# Side-chain choices for a nanobody against an ABM domain-containing protein

The site on this ABM domain-containing protein posed a problem of mixed chemistry. Its helices set leucines and isoleucines among histidine, asparagine and glutamates, with a lysine on a strand nearby. A binder had to cover the nonpolar patches without stranding the polar groups between them.

Target sequence: MIKVVAKHFMKVDRIHEFLERANELIEASLKEEGCISYGLYKDLNDSEVVTMIEEWKDMAALDNHKASEHFKRIVPSLNEFYEREGEINVYREI

Starting nanobody: QVQLVESGGGLVQAGGSLRLSCAASESISSIYAMGWFRQAPGPEREFVATIFIIDGSTYYRNSVKGRFTISRDNAKNTVYLQMNNMKPEDTAVYYCAALRKSRSRKGGPSSYWGQGTQVTVSS

Folding the sequences together gives this model.
């Protein structure tokens, strides 16, 4: 199992709009073969931070996600909502 | 489906106050954010305020900060927008919006909108 943690620093007055656009990405991603979970999380200690947390069967499933139509269309369109560069970390279950 | 019912709009004189209400048709525990947007003639719909249900944190458009307050009553499945020291530029149709997280692999998360309530601020 592969876990992705993608932390985003939001323009606070654009958070609701970001959530609406991100919901389309979540819906499409949950339909993919090998998607175990895909969800958006609010940081309870930092009001600017929302984090996408994803679980994939294996690296092949994650690679297929990155090559998908919905990823290629939606993910770049989310950049307008970020105040600054975030961070993405990828983990394997041990 | 979540249905959102807005109330509390109307005519107010400049400097006055109004309180908008938005009642959700289901428990707001299934909704992770609720907010208010407004639309005046010509401009696009603009963000006013949002509240996250999990922790009650609030976000405001800068032009309303200090004058408007978003709040919630979980028992009534309702969010409120208290609008104080109102100005003619606050005149708009105010829309309630909600974001619900899907728990089904066949369904995604959903965005829901109310029908809008007119707010008019006379000088």
């Amino acid at each position: 199992m592969i876990k992705v943690v993608a932390k985003h620093f939001m323009k606070v007055d654009r958070i609701h709009e970001f959530l609406e656009r991100a919901n389309e990405l979540i819906e499409a991603s949950l339909k993919e073969e090998g998607c175990i979970s895909y969800g958006l999380y609010k940081d309870l200690n930092d009001s600017e931070v929302v984090t996408m947390i994803e679980e994939w069967k294996d690296m092949a499933a994650l690679d297929n996600h990155k090559a998908s139509e919905h990823f290629k269309r939606i993910v770049p369109s989310l950049n307008e909502f970020y105040e600054r560069e975030g961070e993405i970390n990828v983990y394997r279950e041990i | 489906q979540v249905q959102l019912v807005e109330s509390g709009g109307g005519l107010v004189q400049a400097g006055g106050s109004l309180r908008l209400s938005c009642a959700a048709s289901e428990s707001i525990s299934s909704i992770y954010a609720m907010g208010w947007f407004r639309q005046a003639p010509g401009p696009e719909r603009e963000f006013v305020a949002t509240i996250f249900i999990i922790d009650g944190s609030t976000y405001y458009r800068n032009s309303v900060k200090g004058r408007f307050t978003i709040s919630r009553d979980n028992a009534k499945n309702t969010v409120y927008l208290q609008m104080n020291n109102m100005k003619p530029e606050d005149t708009a149709v105010y829309y309630c919006a909600a974001l619900r997280k899907s728990r089904s692999r066949k369904g995604g998360p959903s965005s829901y909108w109310g029908q809008g309530t007119q707010v008019t601020v006379s000088s």

Structures and the effects of replacements were all predicted computationally, and none was measured. Numbering runs sequentially along each chain, without an antibody scheme. Each candidate was made from, and compared with, the best design so far, called the reference.

## F52→Y/R105→F/G107→D

With F52→Y/R105→F/G107→D, the nanobody was predicted to bind far more loosely. F52 in CDR2 had rested against target I15, L19 and K42, while R105 and G107 in CDR3 only grazed the area around target L30. The candidate could not be placed reliably, and no single replacement could be blamed.

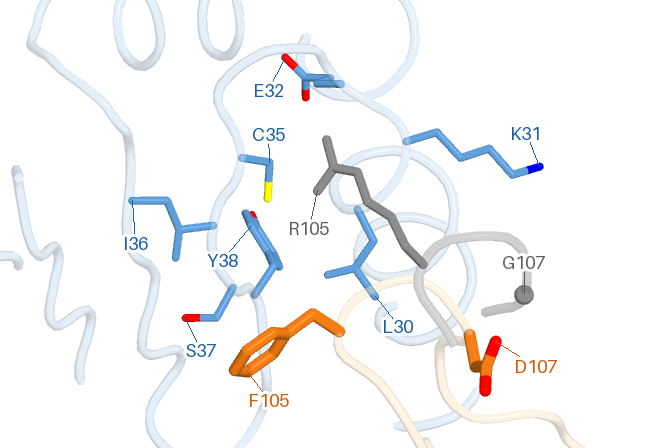
R105→F/G107→D laid onto the reference pose near target L30 and I36, with old side chains gray, new ones orange and target residues blue. Throughout, dashed lines are the polar contacts of just the one model drawn; the description keeps to bonds found in a majority of the models.

## P109→V

The binder with P109→V underperformed the reference in predicted affinity. This CDR3 proline had lain against target N23 and I26. Valine gave no dependable pose, perhaps because the loop needed proline's backbone constraint.

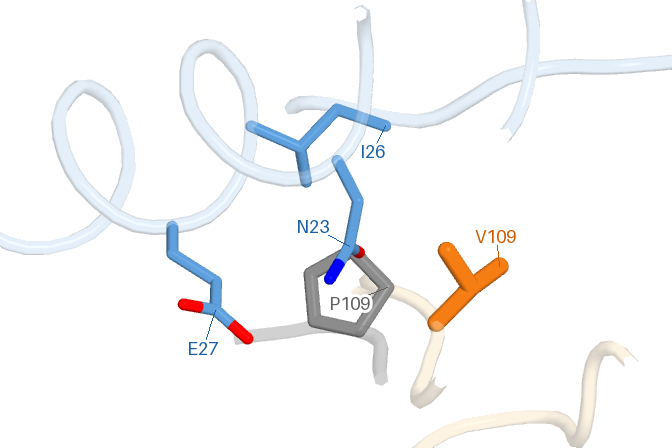
P109→V beside target N23, I26 and E27.

## L99→F

Relative to the reference, L99→F made a poorer predicted binder. The CDR3 leucine had fitted against target H16 and L19. The new binding geometry was uncertain, but a rigid ring may have been too bulky there.

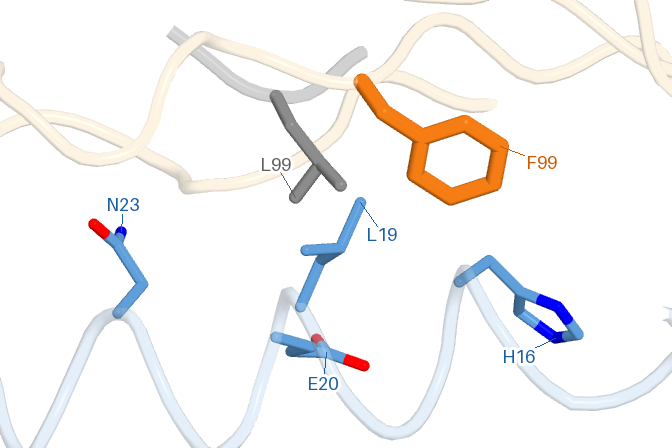
L99→F with target H16, L19, E20 and N23.

## Y32→F

The Y32→F variant was expected to bind about as tightly as the reference. The CDR1 ring still met target L19 but lost its hydrogen bond to N23, suggesting that the hydroxyl added little. The starting design remained the reference.

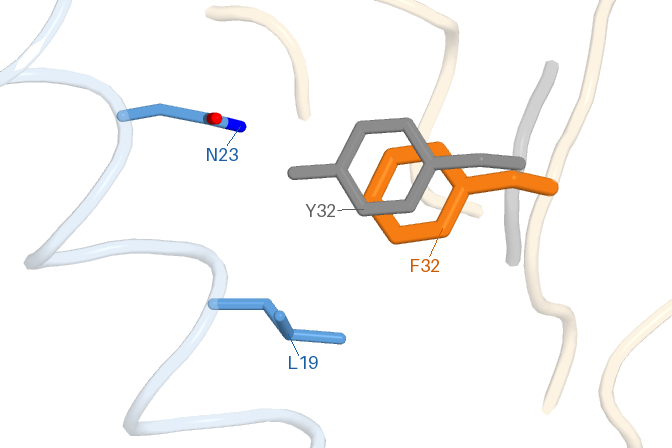
Y32→F next to target L19 and N23.

## S102→V

For S102→V, the prediction was a large gain of affinity. The CDR3 serine had made no lasting contact, whereas valine settled against target N23, I26 and E27, probably supplying nonpolar cover for the helix. Binder P109 left N23 and I26, while S110 and the backbone of R100 engaged N23. This candidate became the reference.

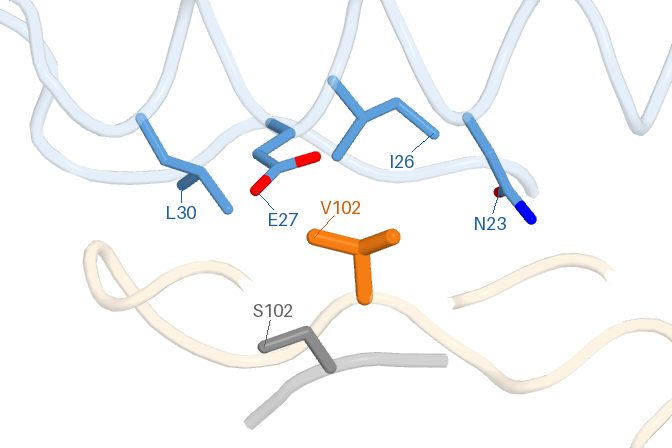
S102→V with target N23, I26, E27 and L30.

## A33→V/G35→D

A33→V/G35→D tightened predicted binding. Both CDR1 positions had been largely idle. Valine now reached target L19, and aspartate hydrogen-bonded to target H16, a natural partner for a carboxylate. H16 also exchanged a hydrogen bond with binder T50 for one with S111. Both replacements were carried forward, their separate contributions unresolved.

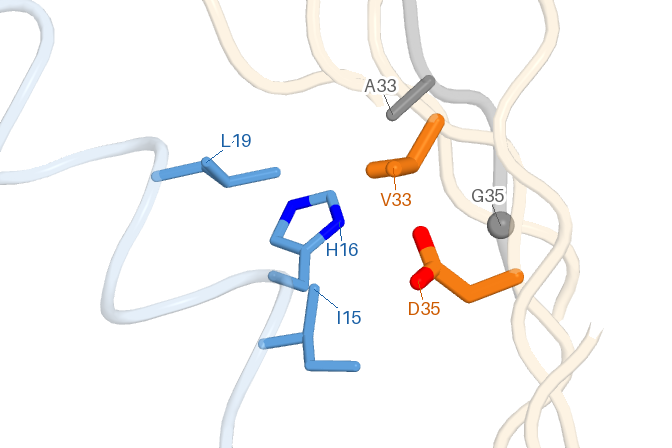
A33→V/G35→D facing target I15, H16 and L19.

## T50→F

The binder with T50→F fell far short of the reference in modelled affinity. The CDR2 threonine had only brushed target I15, and phenylalanine made fuller contact. However, binder S111 lost its hydrogen bond to target H16, and framework F47 left target V12. The ring seemed to add contact at its neighbors' expense.

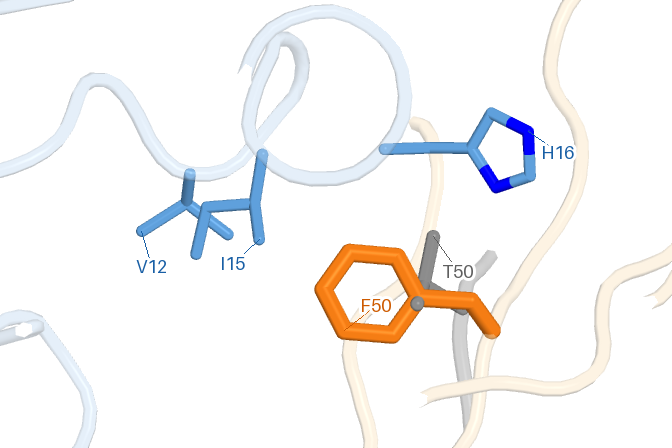
T50→F near target V12, I15 and H16.

## R100→F/K101→P/G108→A

Compared with the reference, R100→F/K101→P/G108→A made a better predicted binder. Direct CDR3 contacts hardly changed: position 100 kept its backbone hydrogen bond to target N23, 101 still skimmed that residue, and 108 stayed free. In CDR2, F52, I54 and D55 gained contacts with target M10, K42 and L44, respectively. Proline and alanine may have stiffened CDR3, but no replacement was isolated. All were retained.

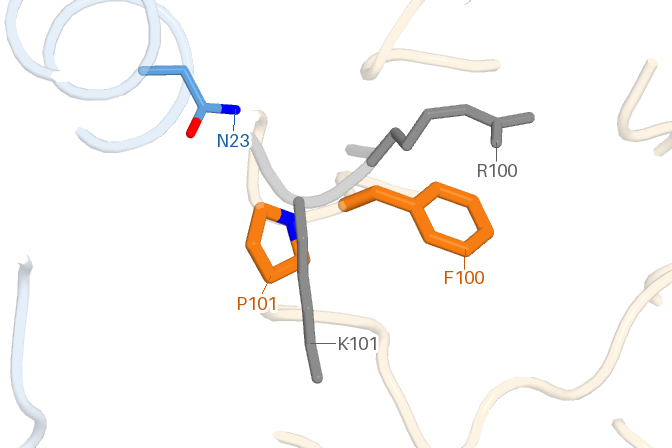
R100→F/K101→P beside target N23.

## D35→N/R103→K

The D35→N/R103→K variant was predicted to bind less tightly. In CDR3, lysine kept arginine's contact with target L30, reached I26 and hydrogen-bonded to the Y38 backbone. Asparagine, however, lost aspartate's hydrogen bond to target H16. That loss plausibly outweighed the additions, though the pairing left this uncertain.

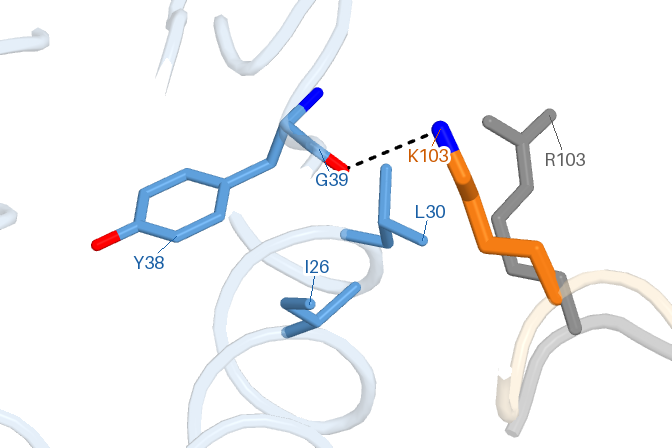
R103→K with target I26, L30 and Y38.

## S110→G

S110→G brought a predicted gain of affinity and became the reference. The CDR3 serine had hydrogen-bonded to target N23, which glycine scarcely reached. The contacts did not explain the gain, although glycine may have eased backbone strain.

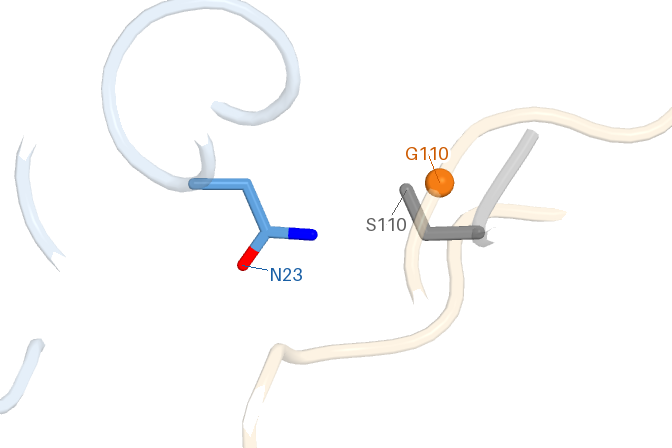
S110→G beside target N23.

## S111→V

With S111→V, modelled binding was far looser. The CDR3 serine had hydrogen-bonded to target H16 and E20. Valine touched both but could bond to neither, probably leaving their polar groups covered and unsatisfied.

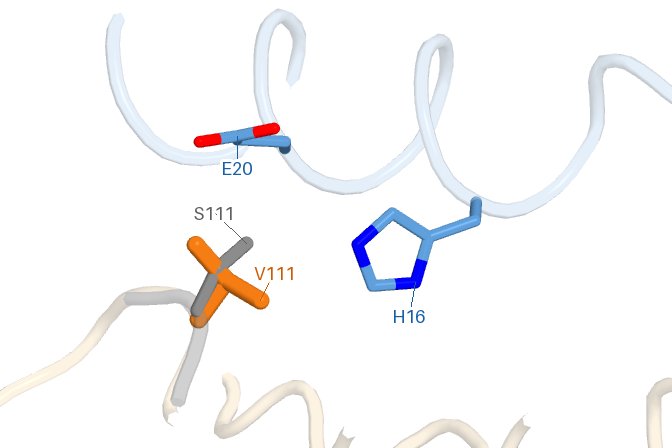
S111→V with target H16 and E20.

## L99→A

The binder with L99→A badly underperformed the reference in the prediction. Leucine had contacted target L19 and E20, whereas alanine met H16 and L19, and binder F52 slipped off target M10 and L19. Together with the phenylalanine result, this suggested a space suited to leucine's size.

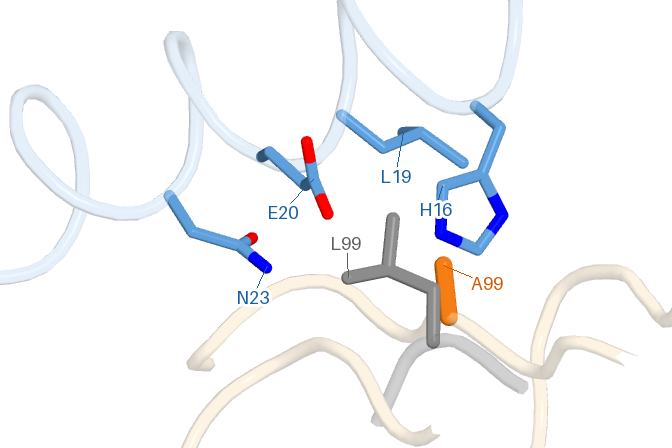
L99→A against target H16, L19, E20 and N23.

## L99→I/P101→Y

Relative to the reference, L99→I/P101→Y made a much poorer predicted binder. Isoleucine kept leucine's contacts and added target H16, while tyrosine lost proline's light touch on target N23. Binder F52 again left M10 and L19, and binder V102 lost its backbone hydrogen bond to N23. Either altered branching or removal of proline could have shifted the loop.

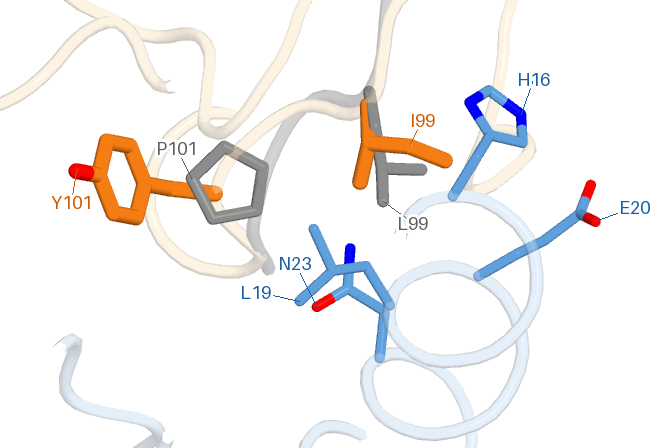
L99→I/P101→Y near target H16, L19, E20 and N23.

## V102→E/S111→V

The V102→E/S111→V variant was expected to bind much less tightly. Glutamate preserved valine's contacts but brought a negative charge close to target E27. Position 111 again lost its hydrogen bonds to target H16 and E20. Because S111→V alone had caused a large predicted drop, the cost of repulsion could not be established.

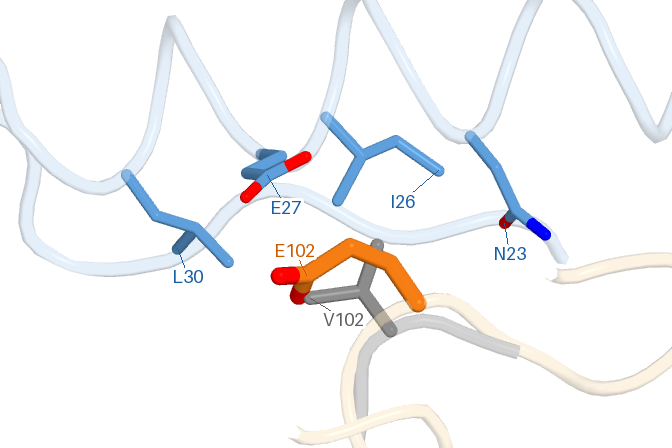
V102→E with target N23, I26, E27 and L30.

## T50→I/P101→Y/V102→T

For T50→I/P101→Y/V102→T, the computed outcome was a large loss of affinity. Isoleucine pressed against target I15 and H16, and tyrosine found no steady partner. Threonine hydrogen-bonded to target N23 but gave up valine's contact with I26. Added bulk at 50 and tyrosine at 101 had each accompanied earlier losses, so the cause remained ambiguous.

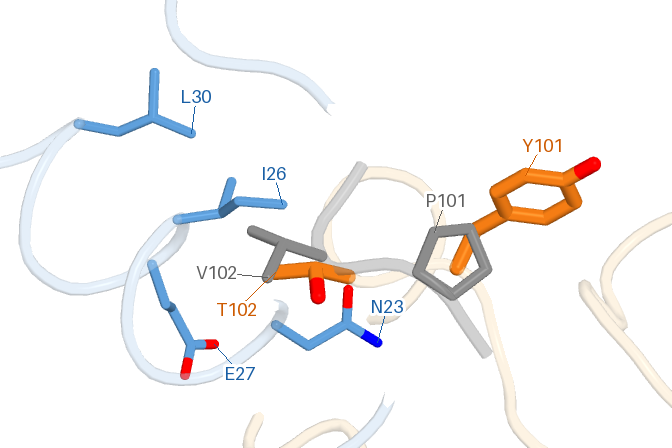
V102→T/P101→Y beside target N23, I26, E27 and L30.

## S57→R

S57→R loosened predicted binding sharply. The CDR2 serine had hydrogen-bonded to target K42. No trustworthy pose emerged with arginine, whose length and positive charge may both have been unwelcome beside that lysine.

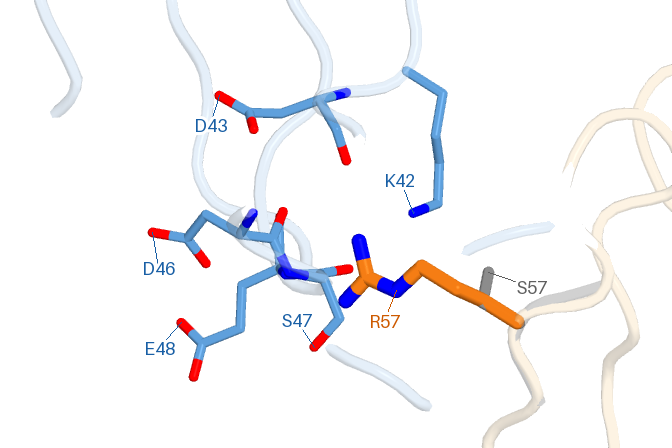
S57→R laid onto the reference pose near target K42, D43, D46, S47 and E48.

## F52→W/V102→S

The binder with F52→W/V102→S trailed the reference in predicted affinity. Tryptophan kept target I15, L19 and K42 but traded M10 for V50, and binder Y59 lost its hydrogen bond to K42. Serine added hydrogen bonds to target N23 while still touching I26 and E27. Valine's earlier advantage suggested that the reversion contributed, leaving tryptophan's effect unclear.

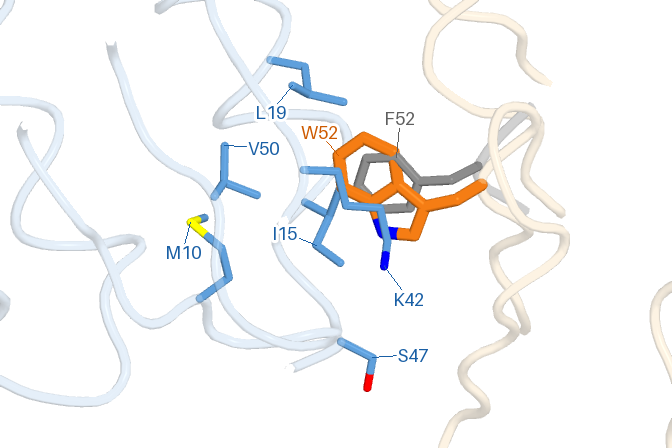
F52→W with target M10, I15, L19, K42 and V50.

## The resulting design and what the target wanted

The best design carried A33→V/G35→D/R100→F/K101→P/S102→V/G108→A/S110→G. It had a confidently modelled interface and was predicted to bind far better than the start.

Final nanobody: QVQLVESGGGLVQAGGSLRLSCAASESISSIYVMDWFRQAPGPEREFVATIFIIDGSTYYRNSVKGRFTISRDNAKNTVYLQMNNMKPEDTAVYYCAALFPVRSRKGAPGSYWGQGTQVTVSS

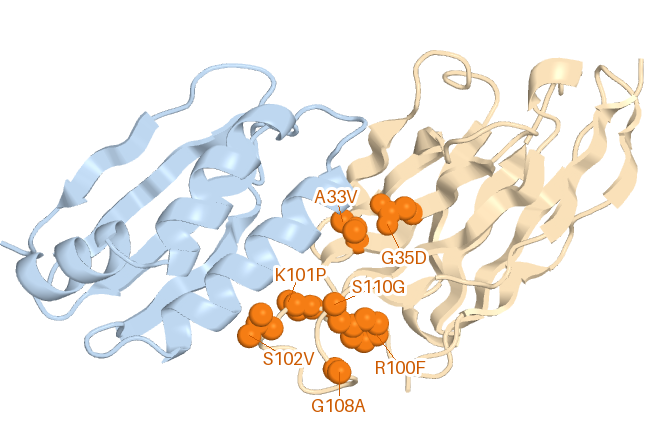
The whole final complex, with the target pale blue, the binder pale orange and side chains that differ from the start as orange spheres.

The predictions favored well-fitted nonpolar side chains along the target's helices. Binder V102 against target N23, I26 and E27 gave the clearest single gain. Target L19 was covered by binder L99, V33, F52 and an aromatic ring at 32, where tyrosine and phenylalanine served about equally.

Polar target residues favored compact partners: binder D35 and S111 for H16, S111 for E20, and the backbone at 100 and 102 for N23, where glycine at 110 was preferred to a hydrogen-bonding serine. Target K42 was held by a salt bridge from binder D55 and hydrogen bonds from S57 and Y59.

The predictions argued against bulk at binder position 50, a larger or smaller side chain at 99, arginine at 57 and valine at 111. Valine at 109 was disfavored in the starting loop, and tyrosine at 101 and glutamate at 102 were suspect, though tested only in combinations. Extra contacts were a poor bargain when they disturbed the hydrogen bonds around target H16.